# Minibinder design against Peptidase M15

Target, Peptidase M15: MAVKTYSLAKDGNKKLSEHFRVKEFACRDGSDIVLIDTKLIDILEKIRVYYGLPVKITSGYRTVSYNKSVGGASASYHIKGMAADIVVTGKTPRDMCLRGINLGIKGVGIYTWGIHVDTRTVPKLWYQVKSGASYIYVPMLANIPAGLFNNTL

Starting minibinder: VSEEDEKEYPGFSPESLREIERAKRLKKAGRNKEALKIVRAIWERAEASGETKKVSPSAGFALDVLYLRLL

The structures described here were modelled rather than measured, so every effect on binding is a prediction.

Step 1. The binder received arginine in place of Phe61, in helix 4, and phenylalanine in place of Leu71, its last residue. Phe61 had rested against the target's Ile101, Pro123, Lys124 and Leu125, and Leu71 against target Leu153. The pair came out far behind the starting design in the prediction. The variant could not be placed reliably on the target, so neither swap could be singled out.

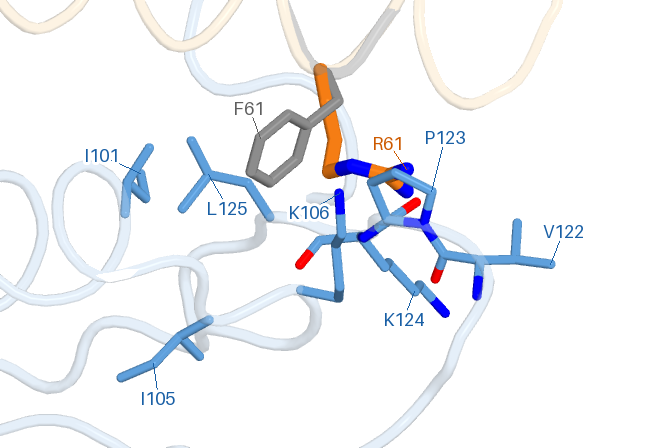
Arginine in place of Phe61, overlaid on the earlier pose near target Ile101, Pro123 and Leu125, with the old side chain gray, the new one orange and the target's residues blue. Dashes in these pictures mark polar contacts in a single prediction; some don't hold up in repeat predictions, and the text doesn't count them.

Step 2. Valine went in place of the binder's Trp43, which lay on target Met140 and Ala142 from helix 3, and tryptophan in place of Phe61, on the patch around target Leu125. These swaps were expected to reduce affinity. Both new residues kept the old partners, and the binder's Arg40 and Tyr67 gained hydrogen bonds to the backbone of target Ile144, so the contacts did not explain the loss.

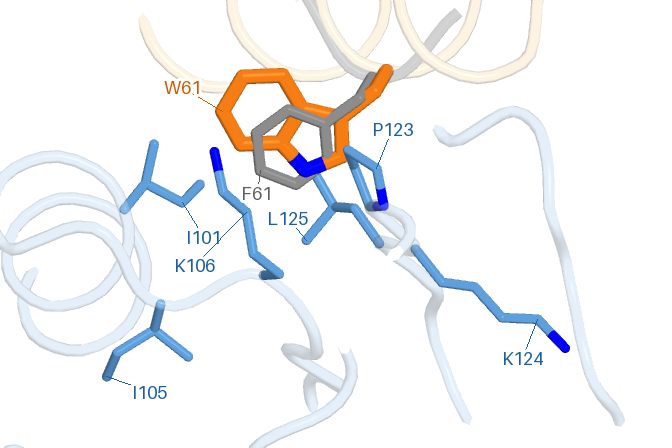
Tryptophan in place of Phe61, beside target Ile101, Pro123, Lys124 and Leu125.

Step 3. The binder took glutamate in place of Arg40, a helix 3 residue touching target Ala142, and tyrosine in place of Phe61, which spanned target Ile101 and Pro123 to Leu125. The prediction put this variant behind. Glu40 only grazed Ala142, Tyr61 lost Ile101, and the binder's Pro57, Asp64 and Val65 each lost some packing. A looser fit along helix 4 was a possible cause.

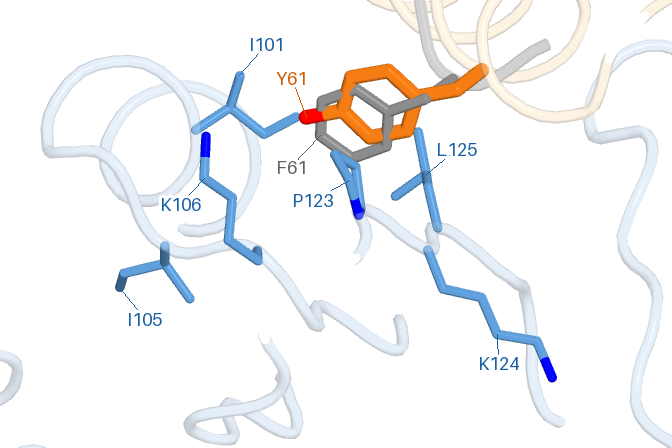
Tyrosine in place of Phe61, with target Ile101, Pro123 and Leu125.

Step 4. The only swap was asparagine in place of the binder's Asp64, in helix 4. The aspartate had touched target Leu125, Met140 and Leu141 and hydrogen-bonded to the Leu141 backbone. The change was expected to enhance affinity, and the variant became the best design so far. Asn64 kept those contacts and added hydrogen bonds to the backbone of target Leu125 and Pro139. An amide can donate to backbone carbonyls, which a charged carboxylate cannot, and it probably also cost less to bury among nonpolar side chains.

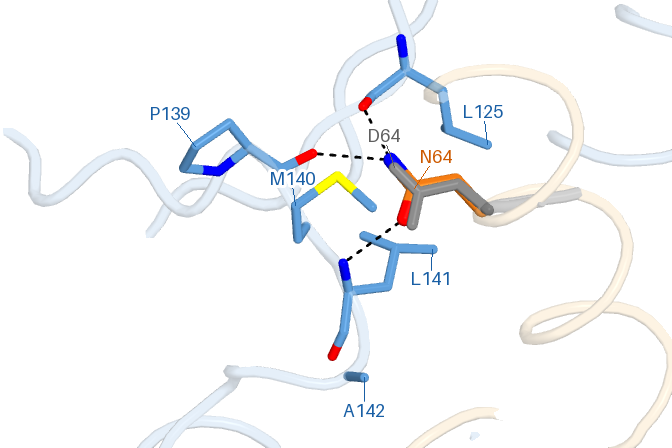
Asparagine in place of Asp64, among target Leu125, Pro139, Met140 and Leu141.

Step 5. Leucine was tried in place of the binder's Tyr67, whose ring lay against target Leu141 and Ala142 from helix 4. It came out behind the best design so far in the prediction. Leu67 reached the same residues, but a smaller, branched side chain may have covered them less fully than a flat ring.

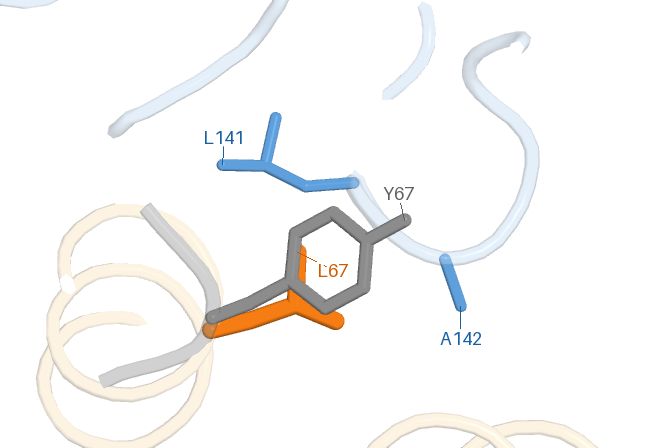
Leucine in place of Tyr67, next to target Leu141 and Ala142.

Step 6. Isoleucine went in place of Thr52, a binder loop residue without a steady target contact, and glutamate in place of Tyr67, over target Leu141 and Ala142. Together they were expected to reduce affinity. Ile52 stayed clear of the target, Glu67 touched target Met140 instead, and the binder shifted, costing Asn64 its bonds to target Leu125 and Pro139. A charge probably suited the nonpolar surface under position 67 poorly.

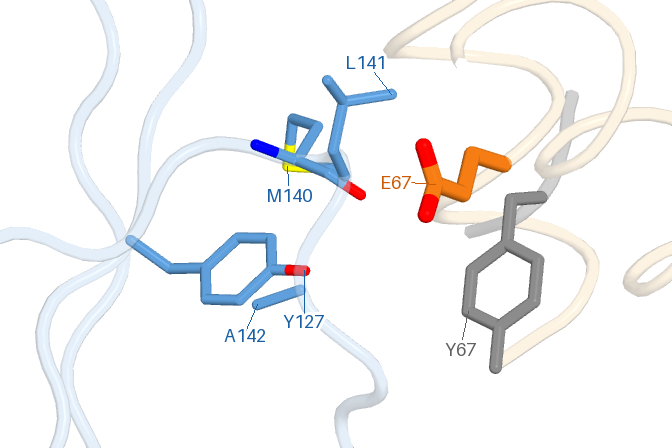
Glutamate in place of Tyr67, near target Met140, Leu141 and Ala142.

Step 7. Helix 4 of the binder received isoleucine in place of Leu63, which only brushed target Met140, and glutamine in place of Arg69. The arginine had touched target Leu98 and hydrogen-bonded to Asn102, while its backbone bonded to target Arg94. Predicted affinity was essentially unchanged, and the swaps were not kept. Ile63 made no steady contact and Gln69 lost Asn102 but kept the other partners, suggesting that the Asn102 bond contributed little.

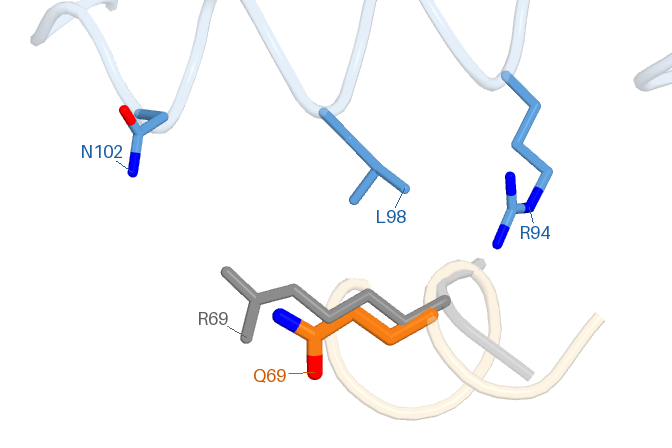
Glutamine in place of Arg69, with target Arg94, Leu98 and Asn102.

Step 8. The binder took leucine in place of Phe61, on the patch between target Ile101 and Leu125, and isoleucine in place of Asn64, which bonded to the backbone of target Leu125, Pro139 and Leu141. This variant fell far behind in the prediction, with no dependable binding position. Isoleucine's side chain cannot form hydrogen bonds, a likely cost, although the loss of the ring at 61 may also have mattered.

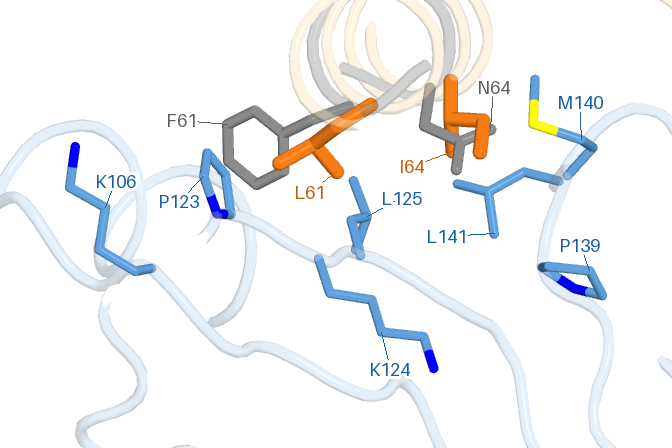
Leucine in place of Phe61 and isoleucine in place of Asn64, overlaid on the earlier pose by target Leu125, Pro139 and Leu141.

Step 9. Glutamine went in place of the binder's Phe61 and leucine in place of Val65, one turn along helix 4. Both old residues had touched target Ile101, and Phe61 also covered Pro123 to Leu125. The pair was expected to reduce affinity. Gln61 bonded to the Leu125 backbone but lost Ile101 and Pro123, Leu65 made only glancing contacts, and the binder's Arg69 lost target Leu98 and Asn102. The lost packing probably outweighed the new bond.

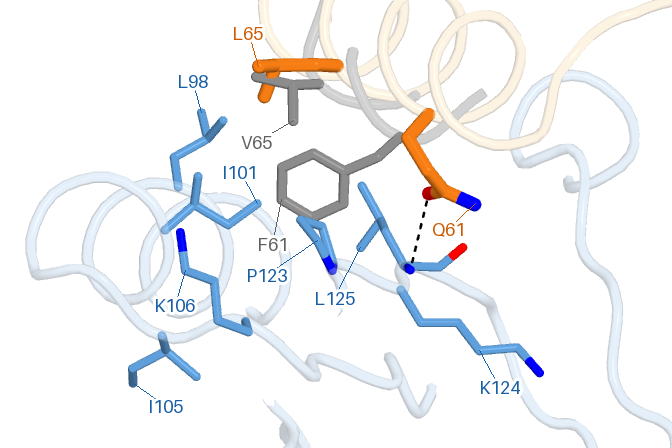
Glutamine in place of Phe61 and leucine in place of Val65, near target Leu98, Ile101 and Leu125.

Step 10. The swaps were phenylalanine in place of the binder's Trp43, on target Met140 and Ala142, and isoleucine in place of Leu68. This helix 4 leucine sat in a pocket formed by target Arg94, Cys97, Leu98, Ile110 and Leu141. In the prediction, the variant came out behind. Phe43 kept its partners, while Ile68 no longer reached Ile110. Branching closer to the backbone may have made it a shallower fit, though its effect was not isolated.

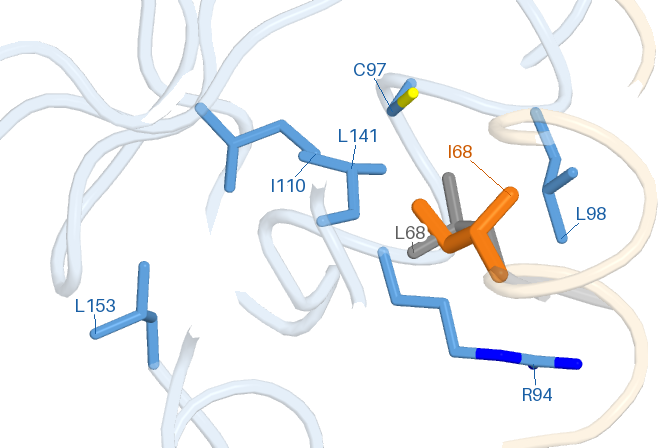
Isoleucine in place of Leu68, among target Cys97, Leu98, Ile110 and Leu141.

Step 11. The binder received asparagine in place of Gly60, a helix 4 residue scarcely in contact with target Met140, and arginine in place of Phe61, on target Ile101 and Pro123 to Leu125. The variant came out ahead in the prediction and became the best design so far. Asn60 bonded to the backbone of target Pro139. Arg61 kept the ring's partners and added bonds to the backbone of target Ile105 and Lys106, although the binder's Asn64 lost its bond to Leu125. Arginine's long stem could plausibly cover the patch while its tip reached backbone carbonyls. Neither swap could be credited alone, and the contrast with step 1 suggested that arginine's value depended on the other binder residues.

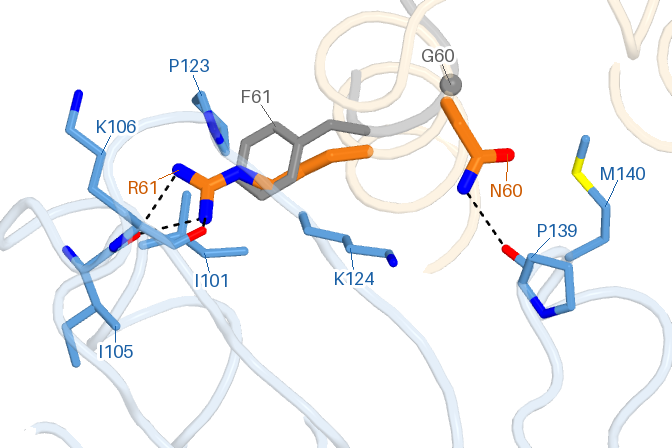
Asparagine in place of Gly60 and arginine in place of Phe61, with target Ile105, Lys106 and Pro139.

Step 12. Alanine went in place of Pro10, a binder loop residue with no steady target contact, and tyrosine in place of Trp43, which by now touched only target Met140. The pair was expected to enhance affinity, and both swaps joined the best design so far. Tyr43 touched Met140 and Ala142, the binder's Thr52 met Met140, and Asn64 regained its bond to target Leu125. A better-seated ring was a plausible reason, but Ala10, though still off the interface, could have acted through the fold.

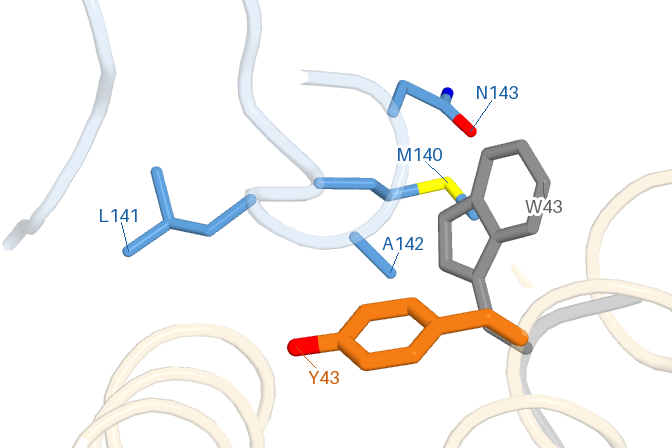
Tyrosine in place of Trp43, beside target Met140 and Ala142.

Step 13. Isoleucine was tried in place of the binder's Tyr43, over target Met140 and Ala142. The prediction placed it behind. Ile43 kept both partners and the binder's Glu47 gained a hydrogen bond to target Asn143, so the contacts offered no clear explanation. As at position 67, a ring may have covered the surface better than a branched chain.

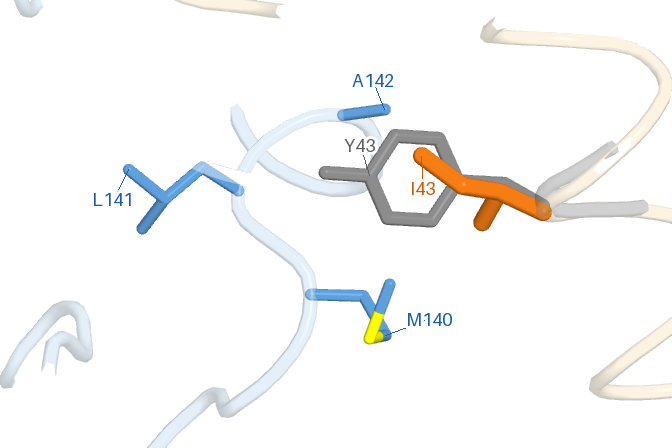
Isoleucine in place of Tyr43, beside target Met140 and Ala142.

Step 14. The binder took methionine in place of Leu68, now nestled against target Leu98, Leu141 and Phe149, and alanine in place of Leu71, which touched target Ala146 and Phe149. A large reduction in affinity was expected, and modelling gave no trustworthy arrangement of the complex. Altering both leucines may have undermined the nonpolar anchor at this end of the binder.

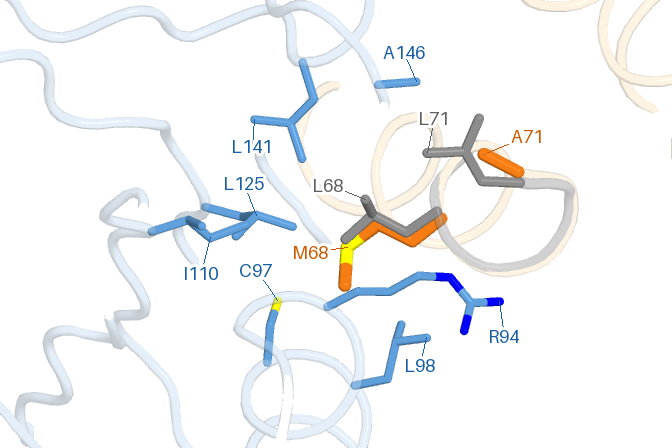
Methionine in place of Leu68 and alanine in place of Leu71, overlaid on the earlier pose near target Leu98, Leu141 and Ala146.

Step 15. Arginine went in place of Glu44, a residue of binder helix 3 with no steady target contact, and phenylalanine in place of Leu71, on target Ala146 and Phe149. The variant came out about level in the prediction and was not kept. Arg44 stayed off the target, while Phe71 held Phe149 and exchanged Ala146 for Leu153. One large nonpolar side chain seemed to serve about as well as the other here.

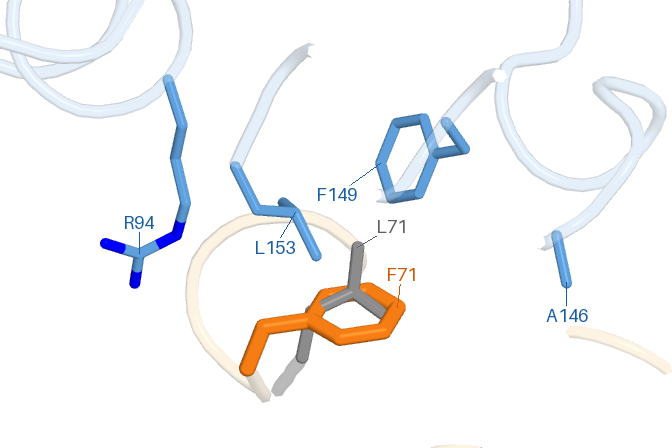
Phenylalanine in place of Leu71, near target Ala146, Phe149 and Leu153.

Step 16. The binder received phenylalanine in place of Thr52, which now touched target Met140, and alanine in place of Leu71, against target Ala146 and Phe149. These swaps were expected to reduce affinity sharply. Phe52 still met Met140, but Ala71 lost both partners and only skimmed target Arg94 and Asn150. A methyl group was probably too short for this patch, consistent with step 14, though Phe52 may have contributed.

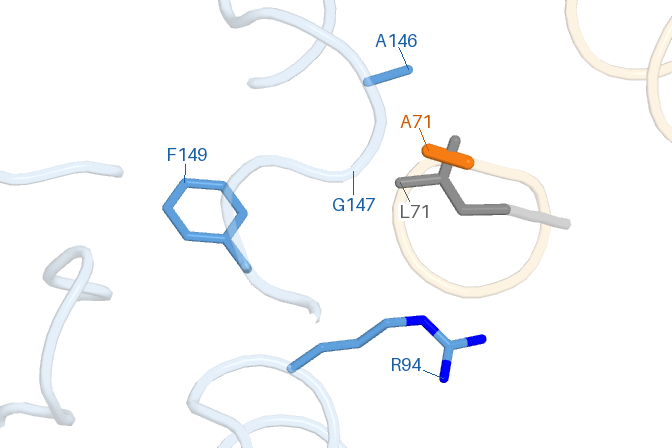
Alanine in place of Leu71, with target Arg94, Ala146 and Phe149.

Step 17. Arginine in place of the binder's Glu44, which lay clear of the target, was tested alone. Predicted affinity hardly moved, and the swap was dropped. Arg44 made no steady contact either, which probably explained why reversing the charge mattered so little. It also supported reading Phe71 in step 15 as roughly neutral.

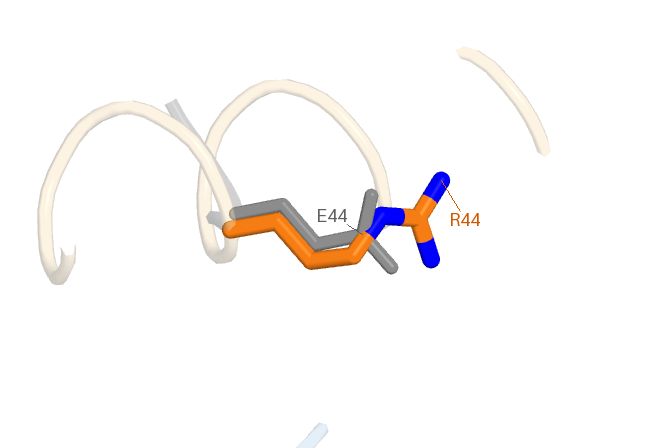
Arginine in place of Glu44, with no target residue close enough to be drawn.

Step 18. Leucine went in place of Ser58, which touched target Pro123 from binder helix 4, and methionine in place of Leu68, against target Leu98, Leu141 and Phe149. The variant finished far behind in the prediction and could not be positioned with confidence. Methionine at 68 was shared with step 14, hinting that its flexible chain filled the pocket poorly, but crowding by Leu58 was also possible.

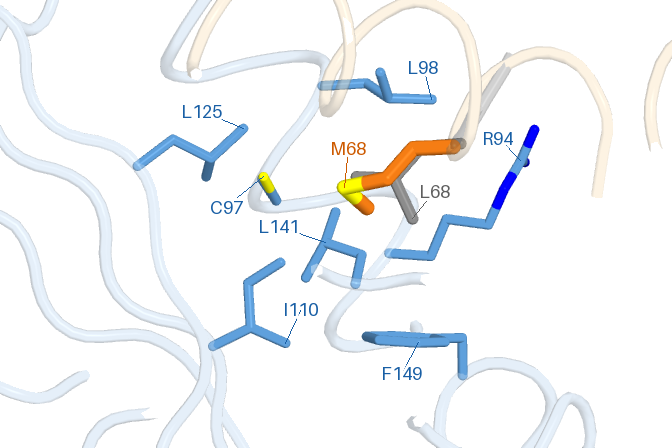
Methionine in place of Leu68, among target Leu98, Leu141 and Phe149.

The overall best was the design from step 12, which carried Ala10, Tyr43, Asn60, Arg61 and Asn64. It came out far ahead of the start in the prediction, with a confidently modelled interface.

Final minibinder: VSEEDEKEYAGFSPESLREIERAKRLKKAGRNKEALKIVRAIYERAEASGETKKVSPSANRALNVLYLRLL

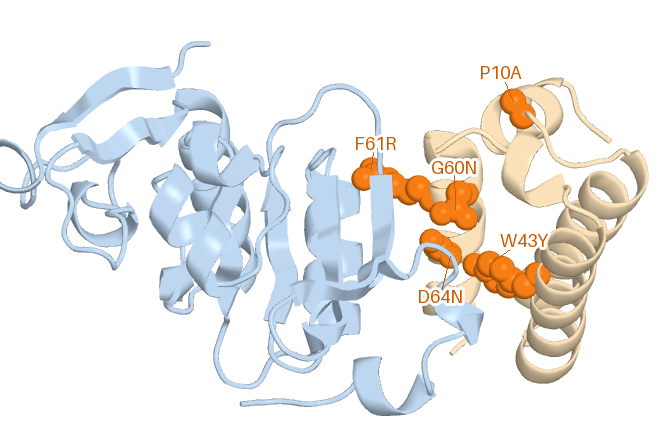
The final complex, with the target pale blue, the binder pale orange and the side chains that differ from the start as orange spheres.

Against this target, the predictions favored a helix that combined nonpolar packing with hydrogen bonds to the target's backbone. The clearest preference was for asparagine over aspartate at binder position 64, facing target Leu125, Pro139 and Leu141. With that in place, Asn60 and Arg61 were favored as a pair, reaching the backbone of target Pro139, Ile105 and Lys106 while keeping Ile101 and Pro123 covered.

The predictions also favored tyrosine at binder positions 43 and 67, over target Met140 to Ala142, leucine at 68 in the pocket by target Leu98 and Leu141, and leucine or phenylalanine at 71 against target Phe149. The binder's Glu44, Leu63 and Arg69 appeared more tolerant. Isoleucine at 43 and leucine at 67 were each disfavored alone. Isoleucine at 64, glutamate at 67, isoleucine or methionine at 68 and alanine at 71 also looked worth avoiding, although each was tested only alongside another swap.